Client: The target is the sulfurtransferase TusA from Hyphomicrobiales: MIFGVSSTSLDLRGLNCPLPVLRTRKMLRRLAHGCRLIVECTDPLAVIDIPHLLRETGDTLEHQEASNGLFIFHIKRGKG

The starting design is an antibody Fv: VH: QVQLVQSGAEVKKPGSSVKVSCKASGYTFGKYYLHWVRQAPGQGLEWMGVIIPIYGATDYNQRFKGRVTITADESTSTAYMELSSLRSEDTAVYYCARSESALSGFDYWGQGTLVTVSS VL: DIVMTQTPLSLSVTPGQPASISCRSSRSLLLDDDESSLHWYLQKPGQSPQLLIYKASNPHIGVPDRFSGSGSGTDFTLKISRVEAEDVGVYYCSQNLSTSATFGQGTKLEIK

This is the structural model for those sequences.
Amino acid sequence: MIFGVSSTSLDLRGLNCPLPVLRTRKMLRRLAHGCRLIVECTDPLAVIDIPHLLRETGDTLEHQEASNGLFIFHIKRGKG
Amino acid sequence: QVQLVQSGAEVKKPGSSVKVSCKASGYTFGKYYLHWVRQAPGQGLEWMGVIIPIYGATDYNQRFKGRVTITADESTSTAYMELSSLRSEDTAVYYCARSESALSGFDYWGQGTLVTVSS
Amino acid sequence: DIVMTQTPLSLSVTPGQPASISCRSSRSLLLDDDESSLHWYLQKPGQSPQLLIYKASNPHIGVPDRFSGSGSGTDFTLKISRVEAEDVGVYYCSQNLSTSATFGQGTKLEIK
Repeated sequence: MIFGVSSTSLDLRGLNCPLPVLRTRKMLRRLAHGCRLIVECTDPLAVIDIPHLLRETGDTLEHQEASNGLFIFHIKRGKG
Repeated sequence: QVQLVQSGAEVKKPGSSVKVSCKASGYTFGKYYLHWVRQAPGQGLEWMGVIIPIYGATDYNQRFKGRVTITADESTSTAYMELSSLRSEDTAVYYCARSESALSGFDYWGQGTLVTVSS
Repeated sequence: DIVMTQTPLSLSVTPGQPASISCRSSRSLLLDDDESSLHWYLQKPGQSPQLLIYKASNPHIGVPDRFSGSGSGTDFTLKISRVEAEDVGVYYCSQNLSTSATFGQGTKLEIK
């Protein structure tokens, strides 16, 4: 059993550009490396902006889902 | 190599419409914002609107109030800007430009398309 | 509604001398992460604009080291440490706090 892996959830549904990317960046800065962040958005612009953010920050997009106007991003905080 | 190639110059009469194309190459067309910016002779840059090609989502400068329509065709990697009800003050060079995110600068620009509106 | 004001509107510089261009926004461009959504472009004669500096101080790829940007919030500066003949053109600052953008009115740089 592996301990020390943590996951945080961030609900950004109903928020529009640029708030989803700004709130995601802010949360990522608070998380320790190796922690996971799950982000929920309804703004379709997040599909471009969040992956771009993660390329800038050096964090990993592990999985991305889209269904019925809901967009979910599974992010792992990298070492930088 | 990222490249944006626009359609050729046009001469139009007042009251007509113009549709300018912007063909993209060298990147995944649907994963980037595509903007339209115009520049009247001797004047500065004026942002017109944006499209996200994969969704067809658009946003427009309210100054054009329904006269501008931006579309995209992913199969040809081509964006279009149509400006209707043309006036003489719409005489300008029209540029397409790419950005990587909503907060990014415009990193690649087309060569520009001169649209002249005269009677 | 954000107004971008550039000064000066025109500059004439002896080659090898520094140049400085100011850009002011009517509202803060500061993002939640202390970055500012302010970009600089150069439009050389007869050409399309090209990105020089993004997010106030970051040079775009291929931009010579003599170009630098500074400032935060409402007041921004583009500096050219040693002007060369190829730097002639019109410089624009711009903002985008979302998908929309506004540009300053431009600063024309000429060589004496």

How does it sit on the target?

Consultant: All structures and outcomes here are computed, not measured. Numbering runs sequentially along each chain, with no antibody scheme.

The heavy chain covers one target helix. Its Tyr33 and Ile52 lie against target Leu45 and Ile48, its Tyr55 meets Val47, and its Glu100 and Ser101 meet His52. Heavy-chain Tyr33 and the Ala102 backbone hydrogen-bond to target Asp49. On another helix, light-chain Leu31 and Asp32 touch target Leu22, while light-chain Asp33 and Glu35 form salt bridges with target Arg25.

Client: Does heavy-chain Y33K/Y55I make this a better binder?

Consultant: No, a worse one by prediction, so the start remains the reference. In CDR-H1, lysine removes the ring that covers target Leu45 and Ile48, while the CDR-H2 swap alters the contact with target Val47. The variant cannot be placed reliably, and neither swap can be blamed alone.

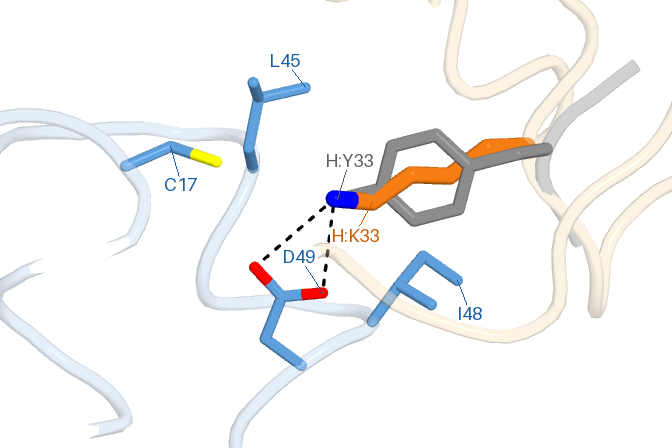
Heavy-chain Y33K near target Leu45, Ile48 and Asp49, with the old side chain gray, the new one orange and target residues blue. Only one of the repeated predictions is pictured each time, with dashes for its possible hydrogen bonds; a bond that most other predictions lack is treated as absent in the text.

Client: Can you tell me whether heavy-chain K31V/I52F damages the interface?

Consultant: Yes, predicted binding suffers badly. Heavy-chain Lys31 only grazes target Ile48, whereas Ile52 nestles against target Leu45 and Ile48. Phenylalanine may be too bulky there, but that is an inference from paired swaps with no dependable pose.

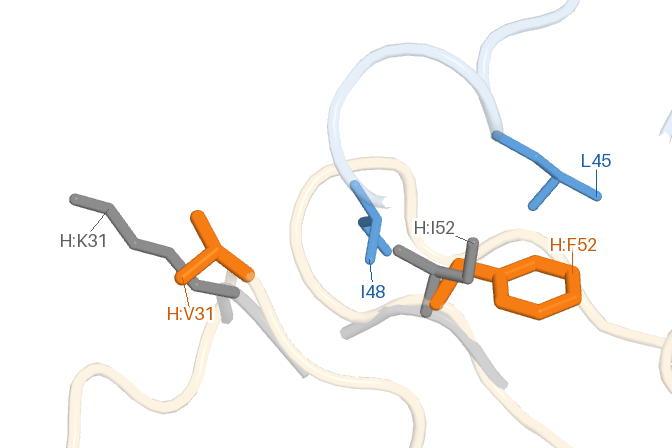
Heavy-chain K31V/I52F with target Leu45 and Ile48.

Client: Does light-chain K55Y/S98L reduce binding?

Consultant: Yes, it is predicted to. Light-chain Lys55 in CDR-L2 sits near the like charge of target Arg25 but pairs with Glu56, a salt bridge tyrosine cannot make. In CDR-L3, leucine adds bulk where serine touches target Cys17. Either could matter, and the new contacts are uncertain.

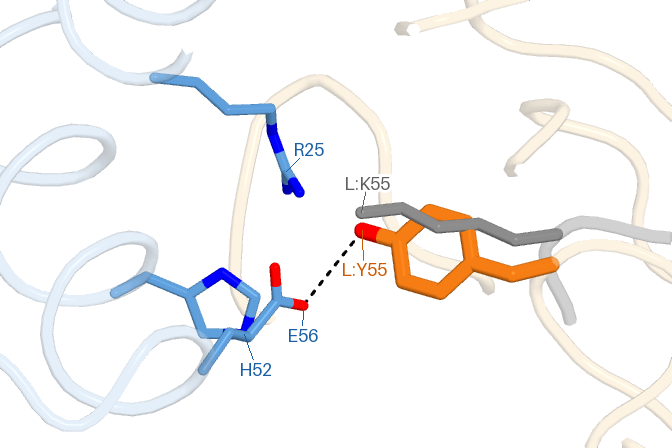
Light-chain K55Y with target Arg25, His52 and Glu56.

Client: Would one anticipate light-chain D33N/S98A binding less well than the reference?

Consultant: Yes, much weaker binding is expected. Asparagine keeps the size of light-chain Asp33 but drops the charge that pairs with target Arg25, and alanine removes a hydroxyl beside target Cys17. Without a trustworthy pose, these remain possible causes.

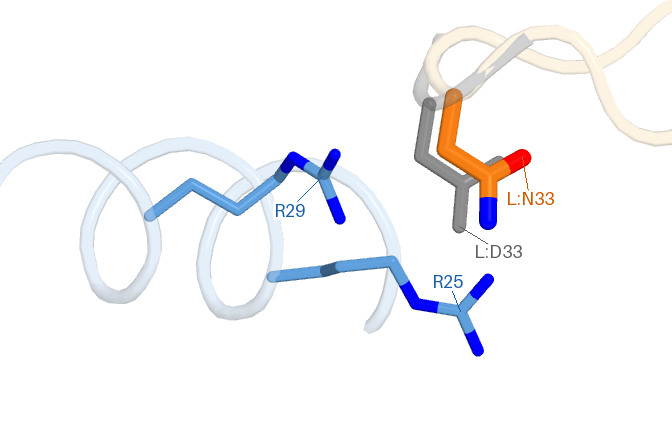
Light-chain D33N with target Arg25 and Arg29.

Client: Is heavy-chain E100T a stronger or weaker binder than the reference?

Consultant: Far weaker, as modelled. Glu100 in CDR-H3 lies against target His52, and the short, branched, neutral threonine may lack the reach or charge that suits this spot. Where it would sit is unresolved.

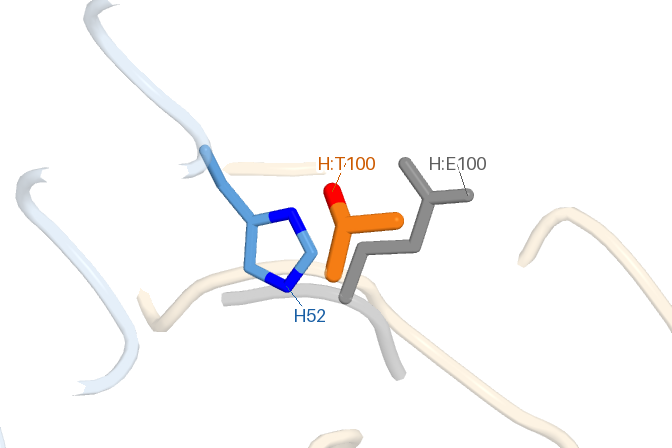
Heavy-chain E100T with target His52.

Client: Does light-chain S98Y improve the binder?

Consultant: No, it is predicted to make it worse. The small serine fits against target Cys17, and a tyrosine ring may not find room by that loop, though no reliable pose confirms this.

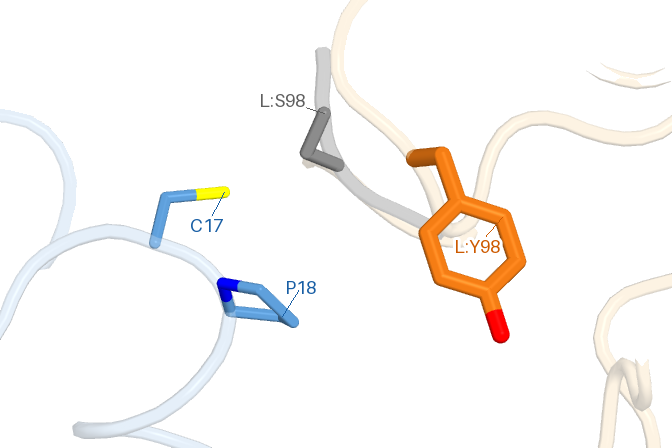
Light-chain S98Y laid onto the earlier design's pose, with target Cys17 and Pro18.

Client: Can you say whether heavy-chain S101M harms the interface?

Consultant: It is predicted to benefit binding instead. Serine touches only target His52, while the long, flexible methionine lies along Asp49, His52 and Leu53, plausibly burying more of that helix.

Neighbors adjust too. Target His52 gains a hydrogen bond from the heavy-chain Lys31 backbone and contact with heavy-chain Tyr32. Heavy-chain Tyr55 leaves target Val47 to hydrogen-bond with the Pro44 backbone, and heavy-chain Tyr33 loses some packing. This variant becomes the reference.

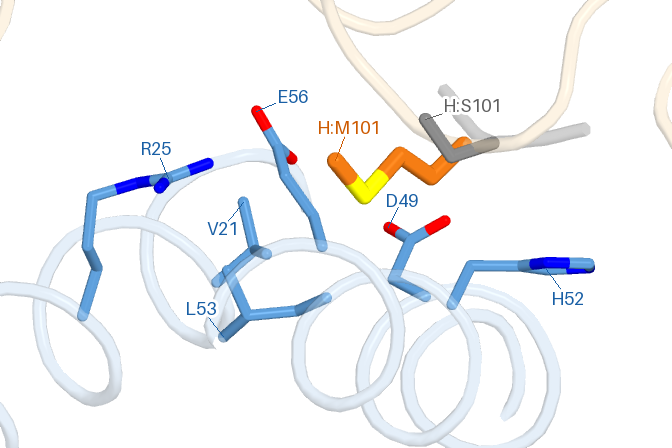
Heavy-chain S101M with target Asp49, His52, Leu53 and nearby residues.

Client: Does light-chain L31F reduce binding?

Consultant: Yes, computed binding falls. Both side chains touch target Leu22, but the acids of CDR-L1 change partners: its Asp33 lets go of target Arg25, its Glu35 picks that arginine up, and its Asp32 trades target Arg23 for Arg25 and Arg29. The ring may push the loop into a less favorable arrangement.

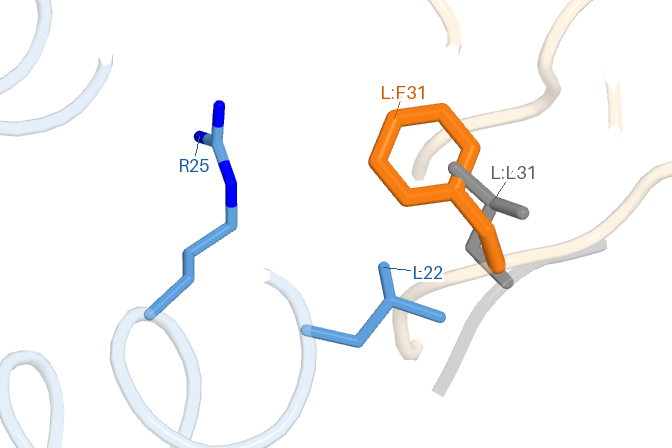
Light-chain L31F with target Leu22 and Arg25.

Client: Would you expect heavy-chain A57R with light-chain D34E to bind less well than the reference?

Consultant: No, better binding is expected. Heavy-chain Ala57 has no lasting contact, but arginine reaches target Asp43 for a salt bridge and rests against Leu45. Light-chain Asp34 only brushes target Arg29, while the longer glutamate pairs with it. Both add complementary charge contacts, so either may help, and both enter the reference.

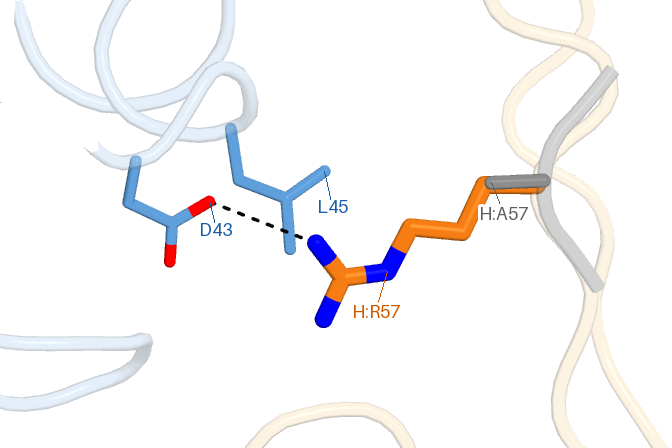
Heavy-chain A57R with target Asp43 and Leu45.

Client: Is heavy-chain Y55D with light-chain L31D stronger or weaker?

Consultant: Much weaker, by prediction. Heavy-chain position 55 loses its hydrogen bond and most of its contact with target Pro44, and light-chain position 31 comes away from target Leu22. Light-chain salt bridges from Asp32 to target Arg23 and from Glu35 to target Arg29 also go. Both swaps put charge against nonpolar surface, which is probably costly.

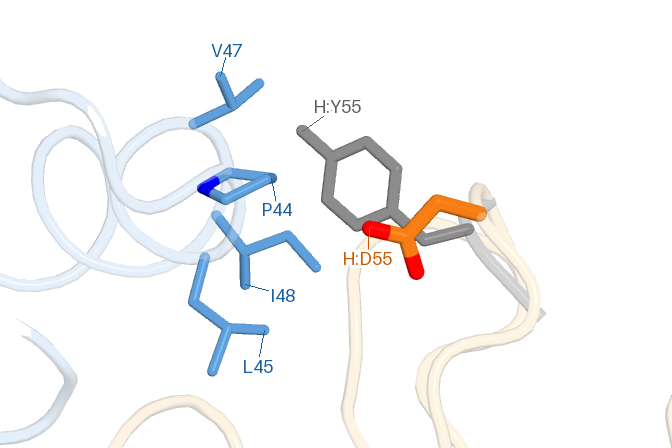
Heavy-chain Y55D with target Pro44, Leu45, Val47 and Ile48.

Client: Does heavy-chain R57N make a better binder?

Consultant: No, a worse one in the model. Asparagine merely skims target Pro44, giving up both the Asp43 salt bridge and the Leu45 packing. This trial supports a contribution from the arginine without separating its charge from its packing.

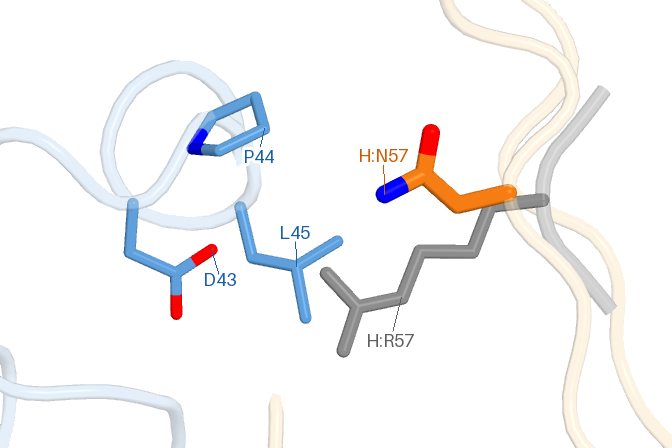
Heavy-chain R57N with target Asp43, Pro44 and Leu45.

Client: Could you tell me whether heavy-chain Y32W with light-chain S98G damages the interface?

Consultant: Yes, binding is predicted to suffer. Tryptophan loses the tyrosine's contact with target His52, although heavy-chain Tyr55 gains target Val47. Glycine, like serine in this reference, hardly reaches target Cys17 and Pro18. The lost histidine contact is a plausible cause, but glycine could also loosen CDR-L3.

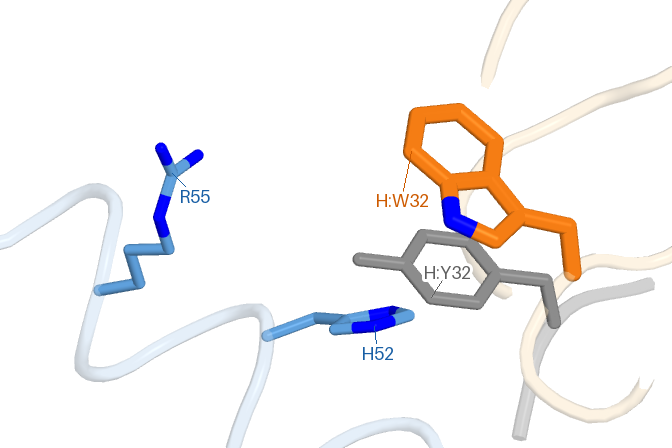
Heavy-chain Y32W with target His52 and Arg55.

Client: Does heavy-chain Y55F/R57I reduce binding?

Consultant: No, predicted binding holds. Phenylalanine gives up the hydrogen bond to target Pro44 but covers Pro44, Val47 and Ile48. Isoleucine forfeits the salt bridge to target Asp43 but touches Pro44 and Leu45, and light-chain Ser98 settles against target Cys17. Packing seems to repay the lost polar bonds. The reference stays unchanged.

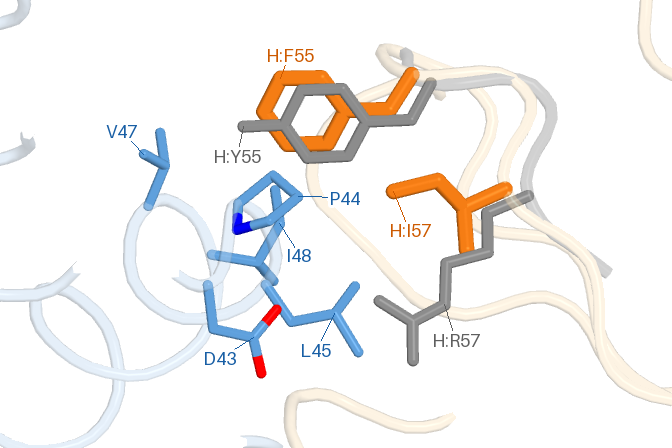
Heavy-chain Y55F/R57I with target Asp43, Pro44, Leu45, Val47 and Ile48.

Client: Would one anticipate weaker binding from light-chain L31K/E35S?

Consultant: No, comparable binding is expected. Lysine still lies against target Leu22, presumably through its hydrocarbon stem. Serine loses the glutamate's salt bridges to target Arg25 and Arg29, while light-chain Asp33 gains contact with target Lys26. Those bridges appear dispensable in this setting, but neither swap is kept.

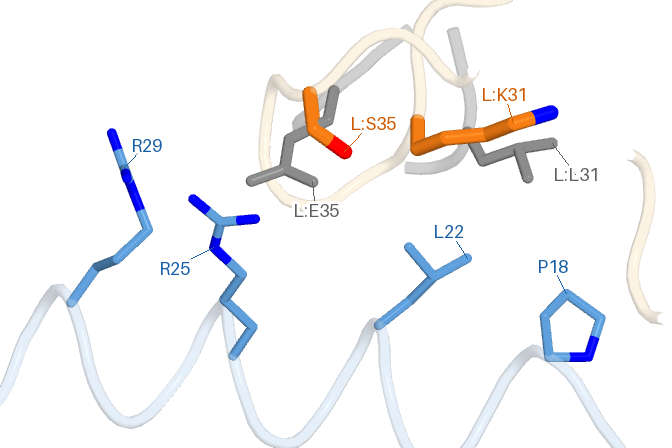
Light-chain L31K/E35S with target Pro18, Leu22, Arg25 and Arg29.

Client: Is heavy-chain I52V/Y55I stronger or weaker than the reference?

Consultant: Stronger, as predicted. The smaller valine still touches target Leu45 and Ile48, and isoleucine at 55 exchanges a hydrogen bond for packing across target Pro44, Leu45 and Ile48. Heavy-chain Tyr33 also regains target Leu45. The branched pair seems to fit this nonpolar patch well, and both swaps join the reference. Y55I also appears in the first trial, which casts suspicion on Y33K there, though the backgrounds differ.

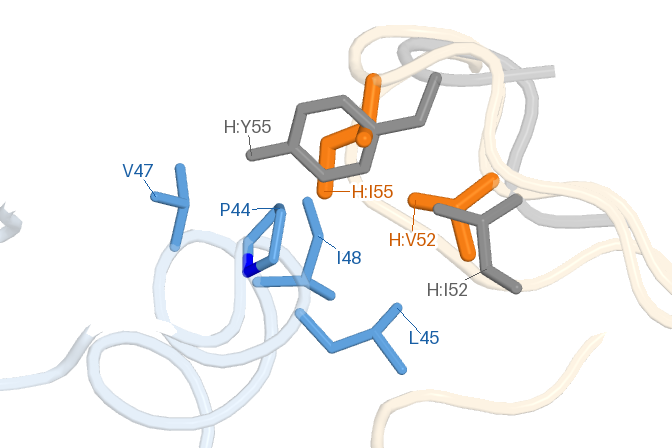
Heavy-chain I52V/Y55I with target Pro44, Leu45, Val47 and Ile48.

Client: Does light-chain D33E/S98Y make it a better binder?

Consultant: No, the prediction is worse. Light-chain Asp33 has a salt bridge to target Arg25 and a backbone hydrogen bond to Arg29, and light-chain Ser98 now hydrogen-bonds to the target Cys17 backbone. Neither replacement holds a stable contact. Gains between heavy-chain Met101 and target Val21, and between light-chain Glu34 and target Arg29, apparently fail to compensate.

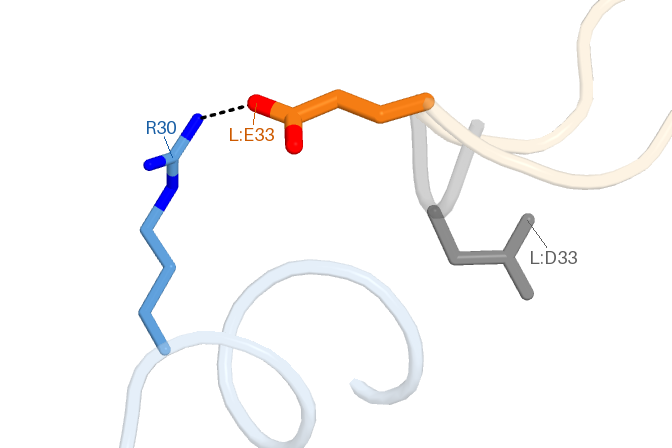
Light-chain D33E with target Arg30, the old binder laid onto the new pose.

Client: Can you tell me whether light-chain E35D hurts the interface?

Consultant: Binding is predicted to hold. Glutamate pairs with target Arg29, and aspartate pairs with both Arg25 and Arg29. However, light-chain Asp33 loses target Arg25 and light-chain Asp32 loses target Arg23. The charges seem simply to be redistributed, and the reference stands.

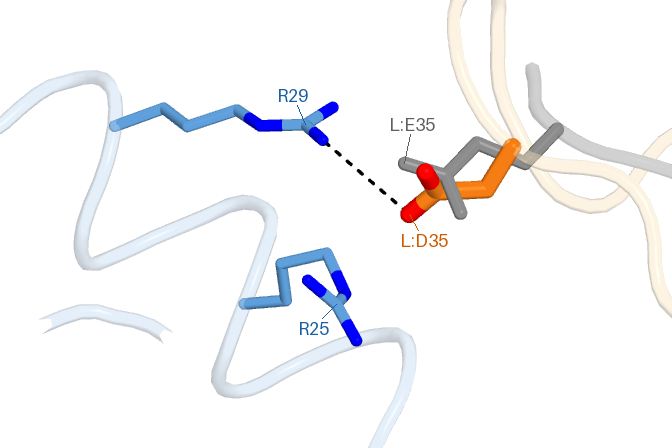
Light-chain E35D with target Arg25 and Arg29.

Client: Does heavy-chain Y33G with light-chain E35L reduce binding?

Consultant: Yes, predicted binding drops sharply. Glycine removes the tyrosine's packing against target Leu45, Ile48 and Asp49, along with its hydrogen bond, and target Ile48 passes from heavy-chain Ile55 to Ile54. Leucine cannot pair with target Arg29, and light-chain Asp33 loses target Arg25. Since light-chain position 35 tolerates other swaps, the missing tyrosine is the likelier cause, though it is not isolated.

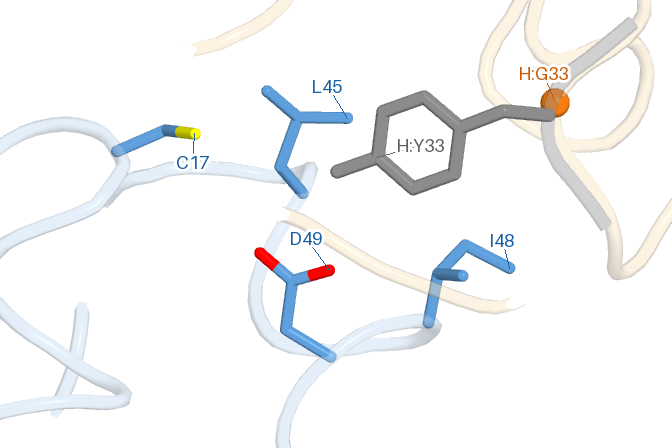
Heavy-chain Y33G with target Cys17, Leu45, Ile48 and Asp49.

Client: Which design is best overall?

Consultant: The one carrying heavy-chain I52V/Y55I/A57R/S101M and light-chain D34E. It is predicted to bind far better than the start, with a confidently modelled interface: VH: QVQLVQSGAEVKKPGSSVKVSCKASGYTFGKYYLHWVRQAPGQGLEWMGVIVPIIGRTDYNQRFKGRVTITADESTSTAYMELSSLRSEDTAVYYCARSEMALSGFDYWGQGTLVTVSS VL: DIVMTQTPLSLSVTPGQPASISCRSSRSLLLDDEESSLHWYLQKPGQSPQLLIYKASNPHIGVPDRFSGSGSGTDFTLKISRVEAEDVGVYYCSQNLSTSATFGQGTKLEIK

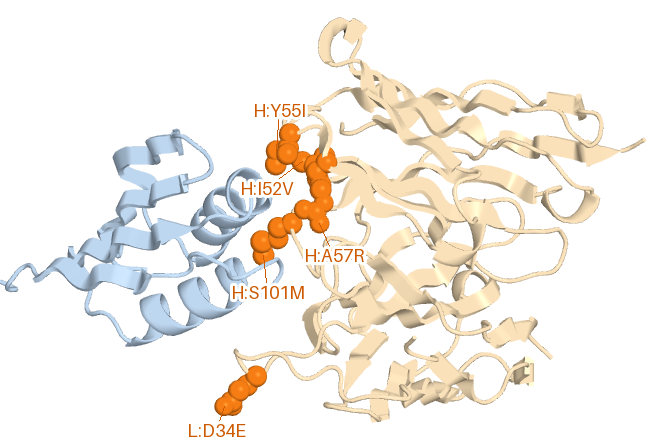
The whole final complex, with the target pale blue, the binder pale orange and side chains that differ from the start as orange spheres.

Client: What does this target want from a binder?

Consultant: The predictions favor close nonpolar packing along the target helix from Pro44 to Leu53. On the heavy chain, that means methionine at 101, valine at 52 together with isoleucine at 55, and a side chain at 57 that reaches target Leu45. Arginine does so while pairing with target Asp43, and isoleucine does comparably alongside heavy-chain Phe55. They also favor keeping heavy-chain Tyr33 at target Asp49, and heavy-chain Tyr32 and Glu100 at target His52.

On the light chain, they favor leucine at 31 against target Leu22, an acidic CDR-L1 with Asp33 facing target Arg25 and Arg29, and the small Ser98 beside target Cys17. Light-chain position 35 is more forgiving.

They disfavor threonine at heavy-chain 100, asparagine at heavy-chain 57, and aromatic rings at light-chain 31 or 98. With less certainty, because the swaps come in pairs, they also argue against replacing heavy-chain Tyr33 or light-chain Asp33 or Lys55, enlarging heavy-chain 52, and placing aspartate against the target's nonpolar Pro44 or Leu22.